Substitutions in a nanobody against an Arcanobacterium DUF3107 domain-containing protein

The nanobody covered a helix and a neighbouring strand of its target, a DUF3107 domain-containing protein from Arcanobacterium. All structures and effects on binding described here were computed, not measured.

Target sequence: MEITIGIRDAVSPVNLDVDMSADELMNLITSSLESNSPVKLDGSDGTILFVPAASFGYVRIAKEEQRRVGFGFV

Starting nanobody: EVQLLESGGGEVQPGGSLRLSCAASGFTISKYDMHWYRQAPGKQREWVSTINPSGSTNYAESVKGRFTISRDNAKNTLYLQMSSLRAEDTAVYYCARSEEGSSFKKVWGQGTLVTVKP

Backbone model:
């Protein structure tokens, strides 16, 4: 699942592919923000993203395109 | 040593109920995100539910209204109450622990099999 993380005061958002459902991701982010804990994500390619709660701007979950050749969907 | 041990799986008819248990040792479950996952044969492991340190709960859309996650902090045990079970709920169910707000390195249990037979 491809996502974009918006970071407050950053020039560019961060794109990441994560091995979780939208439901799981929303639970993780909501829980972090409620407890003022960092959002900590492993990307599918081994990228590690750590965002302090105060720096979290937004998340955009890409609308999954229907089965198109050239995209690796699981 | 950190360990998670699931139990309570078995065979059940459609519409039936089961309660899964996950006995934790080596850590205090109320300090972590505690999860249930499941894996049906030939499918990827999927997230089912989480209870966080504050006691807030959340569920995958496919199980909302039918499953309830809970914990007993005195027994250091996580539960999943499943009701209105369907054939598609057939899977190995796993208990998992993670740091709050983290997808990093979960600790996994061995799993318990739930079979919903027609």
């Amino acid at each position: 699942m491809e996502i974009t993380i918006g970071i407050r005061d950053a020039v560019s958002p961060v794109n990441l592919d994560v091995d979780m459902s939208a439901d799981e991701l929303m639970n993780l982010i909501t829980s972090s923000l409620e407890s003022n804990s960092p959002v900590k994500l492993d990307g599918s390619d081994g990228t590690i993203l750590f965002v302090p709660a105060a720096s979290f701007g937004y998340v955009r979950i890409a609308k999954e395109e229907q089965r198109r050749v050239g995209f690796g969907f699981v | 040593e950190v360990q998670l041990l699931e139990s309570g799986g078995g065979e059940v008819q459609p519409g039936g109920s089961l309660r899964l248990s996950c006995a934790a040792s080596g850590f205090t479950i109320s300090k972590y995100d505690m999860h249930w996952y499941r894996q049906a044969p030939g499918k990827q492991r999927e997230w089912v539910s989480t209870i966080n340190p504050s006691g807030s709960t959340n569920y995958a859309e496919s199980v909302k209204g039918r499953f309830t996650i809970s914990r007993d902090n005195a027994k250091n045990t996580l539960y999943l109450q499943m009701s209105s079970l369907r054939a598609e709920d057939t899977a190995v169910y796993y208990c998992a622990r993670s740091e709050e707000g983290s997808s990093f390195k979960k600790v996994w249990g061995q799993g318990t099999l739930v079979t919903v037979k027609p």

Numbering ran sequentially along each chain, not by an antibody scheme, and residues are the binder's unless assigned to the target. At the start, framework residues Tyr37 and Trp47 lay against the target helix around its Glu24, and CDR2 met target Asn27 and Ser31. CDR3 ran along the strand, where Gly101 and Ser103 formed main-chain hydrogen bonds with target Lys40.

Round 1. The substitutions p.Ser102Lys and p.Phe104Leu were made together in CDR3. Ser102 had rested on target Lys40, and Phe104 on target Lys40, Leu41, Asp42 and Ile48. Swapped into the starting design, the pair impaired predicted binding and was dropped. No reliable pose emerged. Repulsion between the new lysine and target Lys40 was plausible, but could not be separated from the change at position 104.

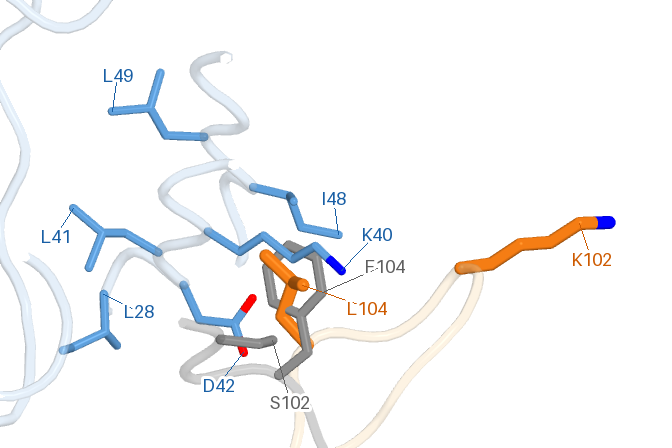
The p.Ser102Lys and p.Phe104Leu sites near target Lys40, Leu41, Asp42 and Ile48, with old side chains gray, new ones orange and target residues blue. Only one of the repeated predictions is pictured each time, with dashes for its possible hydrogen bonds; the text goes by what most predictions agree on, which may be fewer bonds.

Round 2. This round combined p.Asp33Met in CDR1 with p.Asn52Asp in CDR2. Asp33 had grazed target Ser31, to which Asn52 was hydrogen-bonded. The variant was predicted to reduce affinity, and the starting design remained the incumbent. The complex could not be modelled with confidence, so disturbed hydrogen bonding around that serine was only a possible explanation.

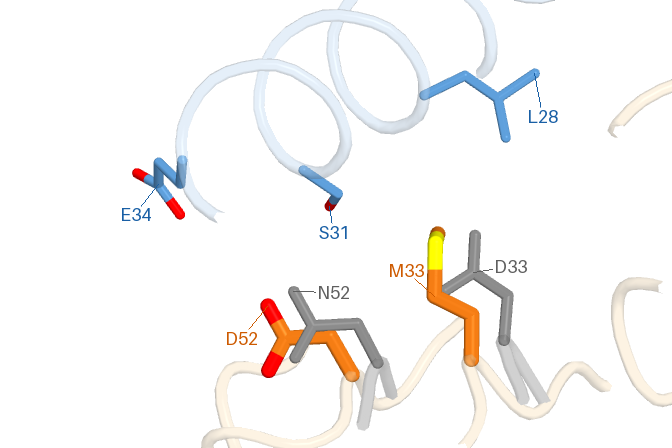
The p.Asp33Met and p.Asn52Asp sites with target Leu28, Ser31 and Glu34.

Round 3. The substitutions p.Asn52Gln and p.Glu100Pro replaced residues hydrogen-bonded to target Ser31 and Ser35, respectively. Predicted recognition of the target improved, and the variant became the incumbent. Gln52 and Pro100 packed against those same serines, while new hydrogen bonds joined Asp33 to target Ser31 and Ser56 to target Glu34. The loops may have settled better against the helix, though neither substitution could be credited alone.

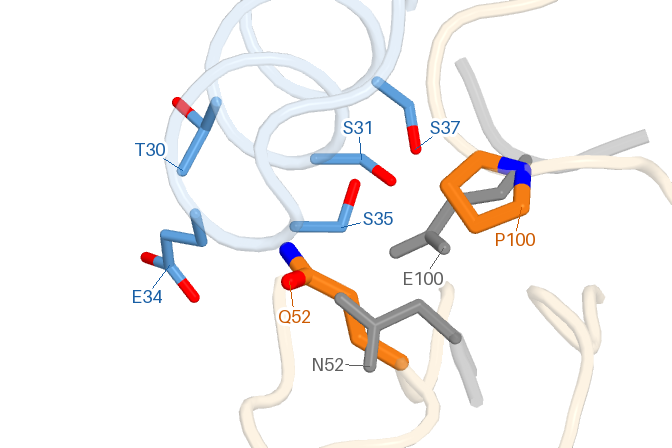
The p.Asn52Gln and p.Glu100Pro sites with target Ser31, Glu34 and Ser35.

Round 4. In CDR2, p.Asn58Ser shortened a side chain that had leaned on target Asn27. Introduced into the incumbent, it impaired modelled binding and was not kept. Ser58 still packed against that asparagine and even added a hydrogen bond to it, so the contacts did not explain the loss.

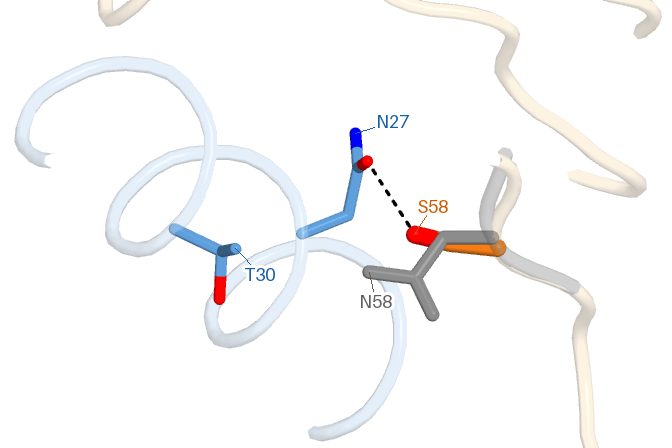
The p.Asn58Ser site with target Asn27 and Thr30.

Round 5. The substitution p.Ser56His replaced the CDR2 serine hydrogen-bonded to target Glu34. The complex was predicted to be much weaker, and Ser56 stayed. The variant had no dependable placement on the target. An imidazole ring may have been too bulky for a spot that had accommodated a small hydroxyl side chain.

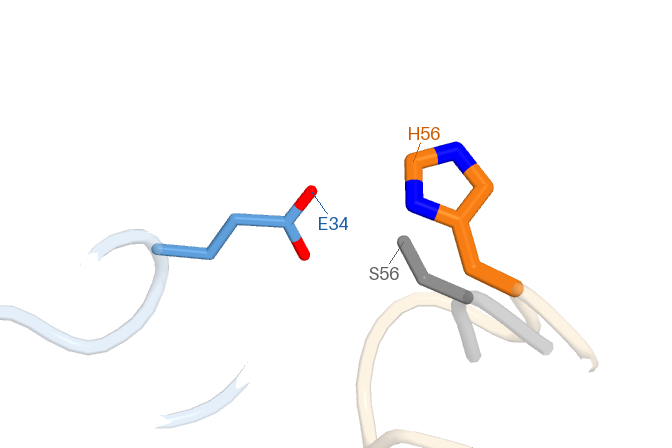
The p.Ser56His site beside target Glu34.

Round 6. Here p.Asp33Glu was paired with p.Lys106Ala. Asp33 had been hydrogen-bonded to target Ser31, while Lys106 in CDR3 only brushed target Glu24. The computed binding call was a large loss, and neither was retained. No trustworthy pose was available. Glutamate's extra methylene may have pushed the carboxylate past its partner, and removing a positive charge near an acidic residue may also have mattered.

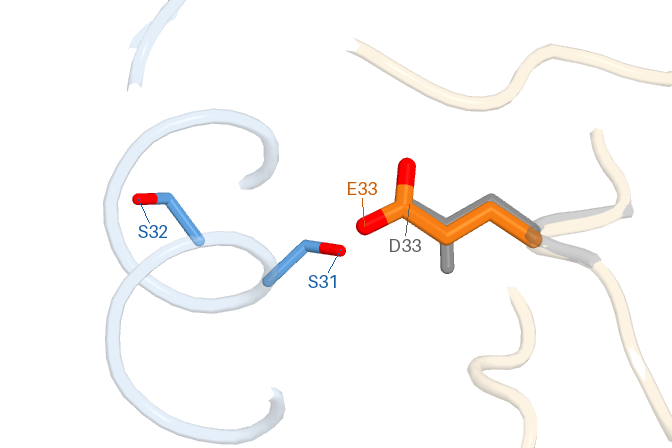
The p.Asp33Glu substitution laid onto the earlier design's pose, with target Ser31 and Ser32.

Round 7. The reversion p.Gln52Asn came with p.Lys106Leu. Gln52 had packed against target Ser31, and Lys106 had lain at the edge of target Glu24. Predicted recognition was about equal to that of the incumbent, which stayed. Asn52 formed a hydrogen bond to target Glu34, and Leu106 found no lasting contact. Either amide seemed acceptable at position 52, unless opposing effects of the substitutions had cancelled.

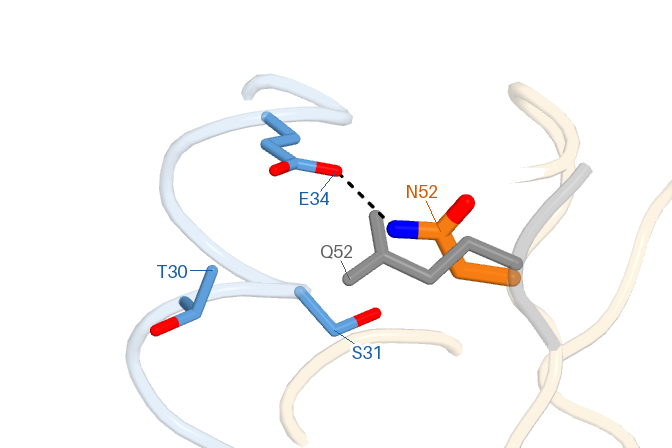
The p.Gln52Asn site with target Thr30, Ser31 and Glu34.

Round 8. The substitutions p.Gln52Lys and p.Ser54Asp put opposite charges into CDR2, where Gln52 had rested on target Ser31 and Ser54 had just reached target Glu34. Together they severely impaired predicted binding and were discarded. The binding geometry was unresolved. Asp54 might have been repelled by target Glu34, or lysine might have fitted poorly in place of the neutral amide.

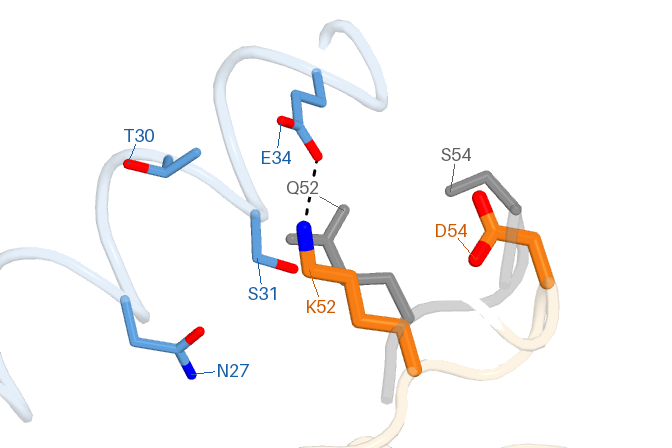
The p.Gln52Lys and p.Ser54Asp sites with target Asn27, Thr30, Ser31 and Glu34.

Round 9. In CDR2, p.Thr50Phe replaced a threonine that both packed against and hydrogen-bonded to target Asn27. The expected complex was far weaker, so Thr50 was retained. Although no convincing pose resulted, the chemistry suggested a cause: phenylalanine lacked the hydroxyl and probably crowded the helix with its ring.

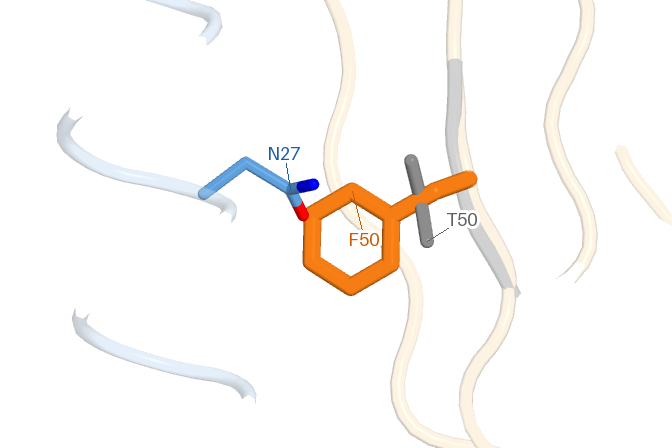
The p.Thr50Phe substitution laid onto the earlier design's pose, with target Asn27.

Round 10. This round joined p.His35Tyr in CDR1 to p.Pro100His in CDR3. His35 had lightly touched target Asn27, and Pro100 had sat against target Ser35. The predicted call was a heavy loss, leaving the incumbent in place. The variant could not be positioned reliably. Both side chains had grown, and either might have obstructed the approach to the helix.

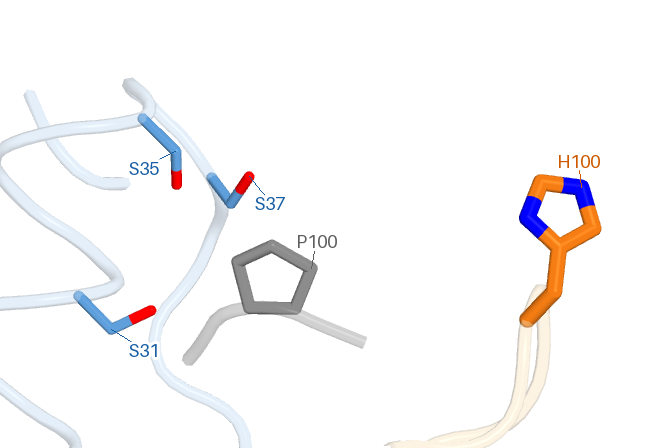
The p.Pro100His substitution laid onto the earlier design's pose, with target Ser31, Ser35 and Ser37.

Round 11. On its own, p.Pro100Ser replaced the proline resting on target Ser35. The change boosted predicted binding and was carried forward. Ser100 made only glancing contact with target Ser31, Ser35, Ser37 and Pro38, and the hydrogen bond from Ser56 to target Glu34 disappeared. These contacts did not account for the gain. A small polar residue may have suited the serine-rich patch, or the loop may have benefited from a freer backbone.

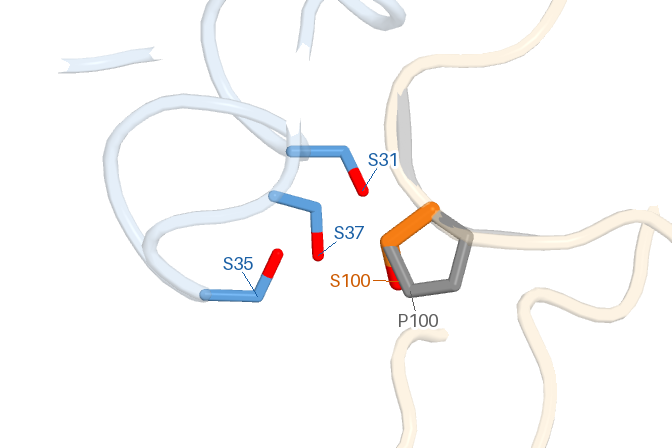
The p.Pro100Ser site with target Ser31, Ser35 and Ser37.

Round 12. The substitution p.Asp33Tyr exchanged the aspartate hydrogen-bonded to target Ser31 for an aromatic residue. It was computed to reduce affinity sharply and was rejected. Yet Tyr33 packed against target Ser31 and hydrogen-bonded to that residue's backbone and to target Ser35, while Asn58 gained a hydrogen bond to target Asn27. Packing was lost between Thr50 and target Asn27, and between Phe104 and target Leu41. The ring may have won its local contacts by unseating the wider interface.

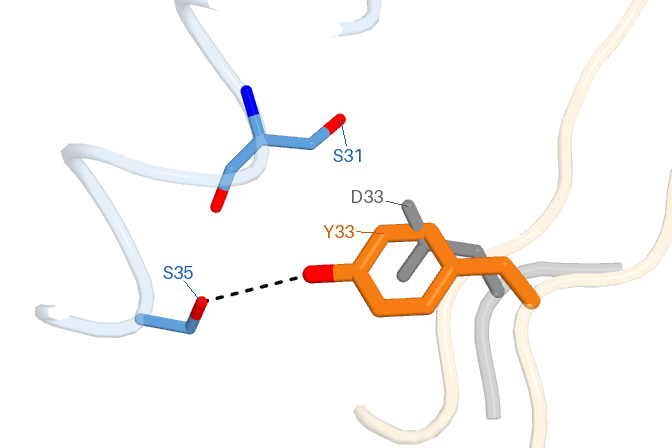
The p.Asp33Tyr site with target Ser31 and Ser35.

Round 13. The substitutions p.Gln52Asp and p.Ser100Glu added negative charge to CDR2 and CDR3. In the incumbent, Gln52 lay against target Ser31 and hydrogen-bonded to target Glu34, while Ser100 skimmed the patch around target Ser35. Predicted recognition was far poorer, and the pair was dropped. No credible pose was found. Since the starting design had docked with Glu100, repulsion between Asp52 and target Glu34 was the likelier suspect, consistent with round 2 but never isolated.

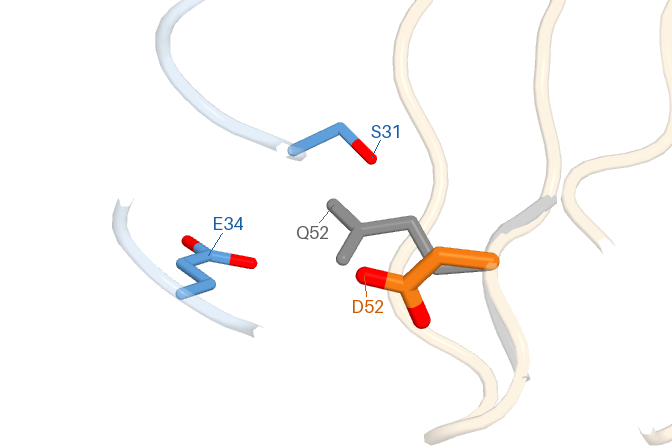
The p.Gln52Asp substitution laid onto the earlier design's pose, with target Ser31 and Glu34.

Round 14. In CDR3, p.Phe104Ile replaced the ring lying across target Lys40, Leu41, Asp42 and Ile48. It improved modelled binding, giving a new incumbent. Ile104 packed only against target Lys40 and Asp42, and Ser103 lost its packing against target Leu41. However, Lys106 gained a salt bridge to target Glu24, and Asn58 a hydrogen bond to target Asn27. The smaller, beta-branched residue may have favored an extended backbone and let the binder seat better elsewhere.

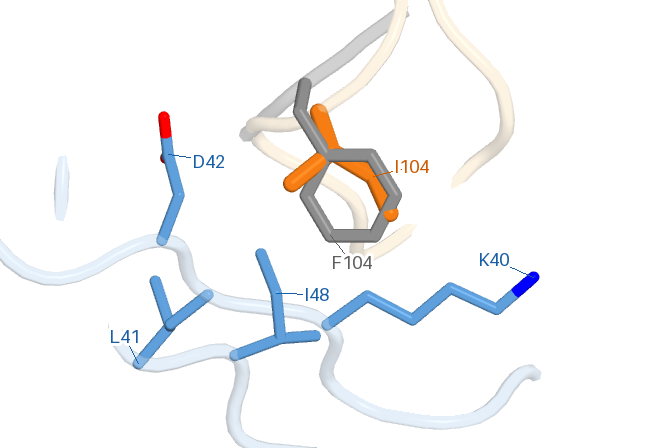
The p.Phe104Ile site with target Lys40, Leu41, Asp42 and Ile48.

Round 15. The substitution p.Ser103Phe altered a serine that paired main chain to main chain with target Lys40 and also hydrogen-bonded to the backbone of target Lys40 and Asp42. The predicted complex was weaker, and Ser103 stayed. Phe103 kept the main-chain pairing and packed against target Met20, Glu24, Leu28 and Leu41, and the Gly101 backbone gained a hydrogen bond to target Ser31. These additions apparently did not repay the loss of the hydroxyl's bonds and of the Lys106 salt bridge.

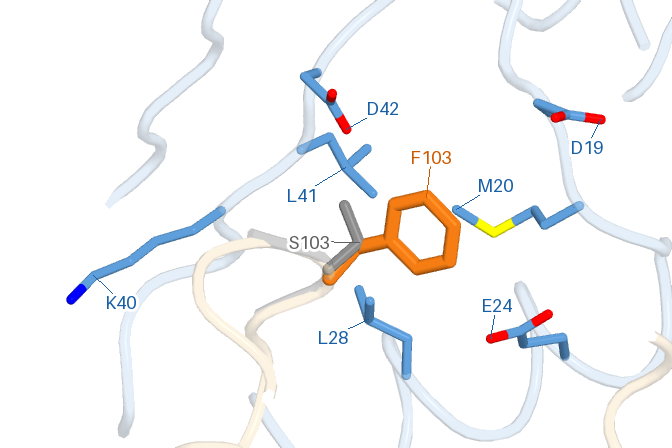
The p.Ser103Phe site with target Met20, Glu24, Leu28, Lys40, Leu41 and Asp42.

Round 16. The reversion p.Ser100Pro accompanied p.Ile104Leu. Ser100 had sat loosely around target Ser35, and Ile104 against target Lys40 and Asp42. The computed call was a large loss, so neither was adopted. Pro100 grazed target Ser35 and Leu104 kept isoleucine's partners, leaving little in the contacts to explain the drop. Proline had already trailed serine in round 11, and losing beta-branching at position 104 may have added to the cost.

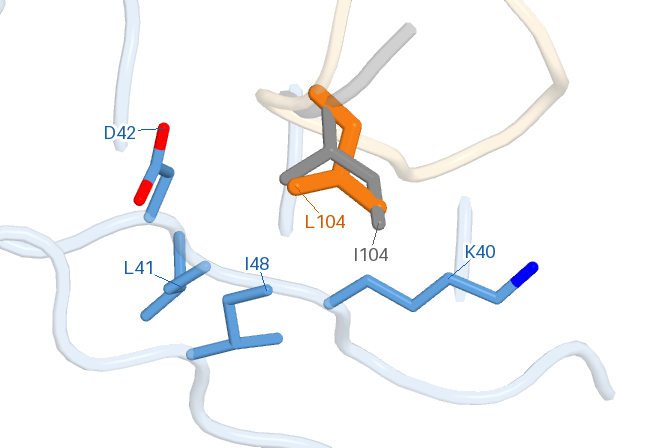
The p.Ile104Leu site with target Lys40, Leu41, Asp42 and Ile48.

Round 17. With p.Ser100Asp and p.Ile104Arg, charges replaced the serine near target Ser35 and the isoleucine resting on target Lys40 and Asp42. Swapped into the incumbent, they greatly impaired predicted binding and were set aside. The pose was too uncertain to read. Arginine may have been repelled by target Lys40 despite the nearby aspartate, but Asp100 could also have been responsible.

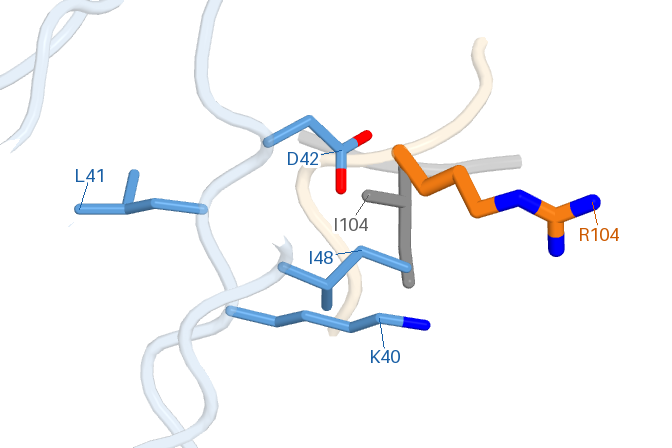
The p.Ile104Arg site with target Lys40, Leu41, Asp42 and Ile48.

Round 18. The substitutions p.Ser100Asn and p.Ser103Ile replaced the serine skimming target Ser35 and the one bonded to the backbone of target Lys40 and Asp42. The variant was predicted to lower affinity steeply, and the incumbent stood. No well-defined complex emerged. As in round 15, position 103 had lost its hydroxyl, a plausible cause that could not be untangled from the larger residue at position 100.

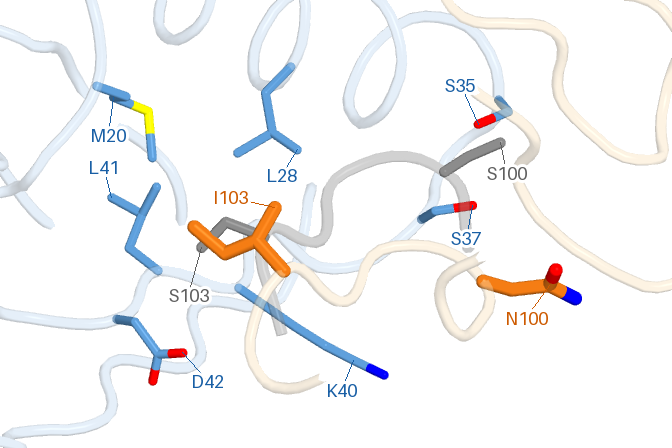
The p.Ser100Asn and p.Ser103Ile sites with target Ser35, Ser37, Lys40, Leu41 and Asp42.

The best design was the incumbent from round 14, carrying p.Asn52Gln, p.Glu100Ser and p.Phe104Ile relative to the start. Its predicted binding was far better than the starting nanobody's, and its interface was modelled with moderate confidence.

Final nanobody: EVQLLESGGGEVQPGGSLRLSCAASGFTISKYDMHWYRQAPGKQREWVSTIQPSGSTNYAESVKGRFTISRDNAKNTLYLQMSSLRAEDTAVYYCARSESGSSIKKVWGQGTLVTVKP

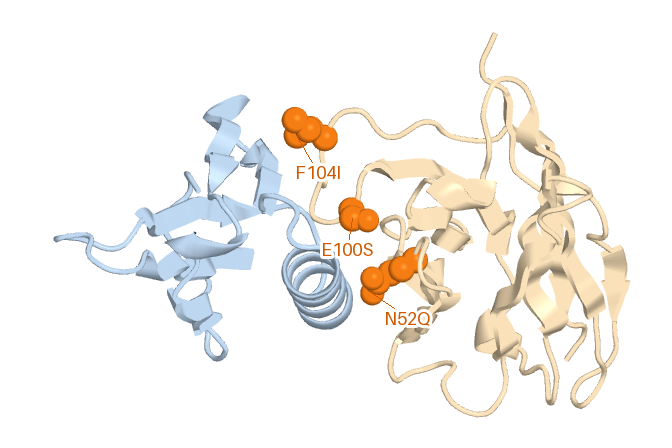
The whole final complex, with the target pale blue, the binder pale orange and side chains that differ from the start as orange spheres.

Along the target strand, the predictions favored a CDR3 that paired with the backbone of target Lys40 through Gly101 and Ser103, with Ser102 packed against that lysine and Glu99 salt-bridged to it. Position 103 did better with serine's hydroxyl than with hydrophobic bulk. Position 104 did best with beta-branched isoleucine, and position 100 with small, neutral serine.

Along the helix, the favored design held target Glu24 with Tyr37, Trp47 and the positive Lys106, and target Asp23 with Trp47 and the Glu61 backbone. Modest polar side chains covered the rest: Thr50 and Asn58 at target Asn27, Asp33 at target Ser31, and a neutral amide at position 52 near target Ser31 and Glu34.

The predictions argued against aromatic rings at positions 33, 50, 56 and 103, and against shortening Asn58 to serine. Charge at positions 52 and 104 also fared poorly, although it was tested only in paired substitutions. Extra local contacts were an unreliable guide, and the predictions generally favored compact side chains that let the binder meet helix and strand together.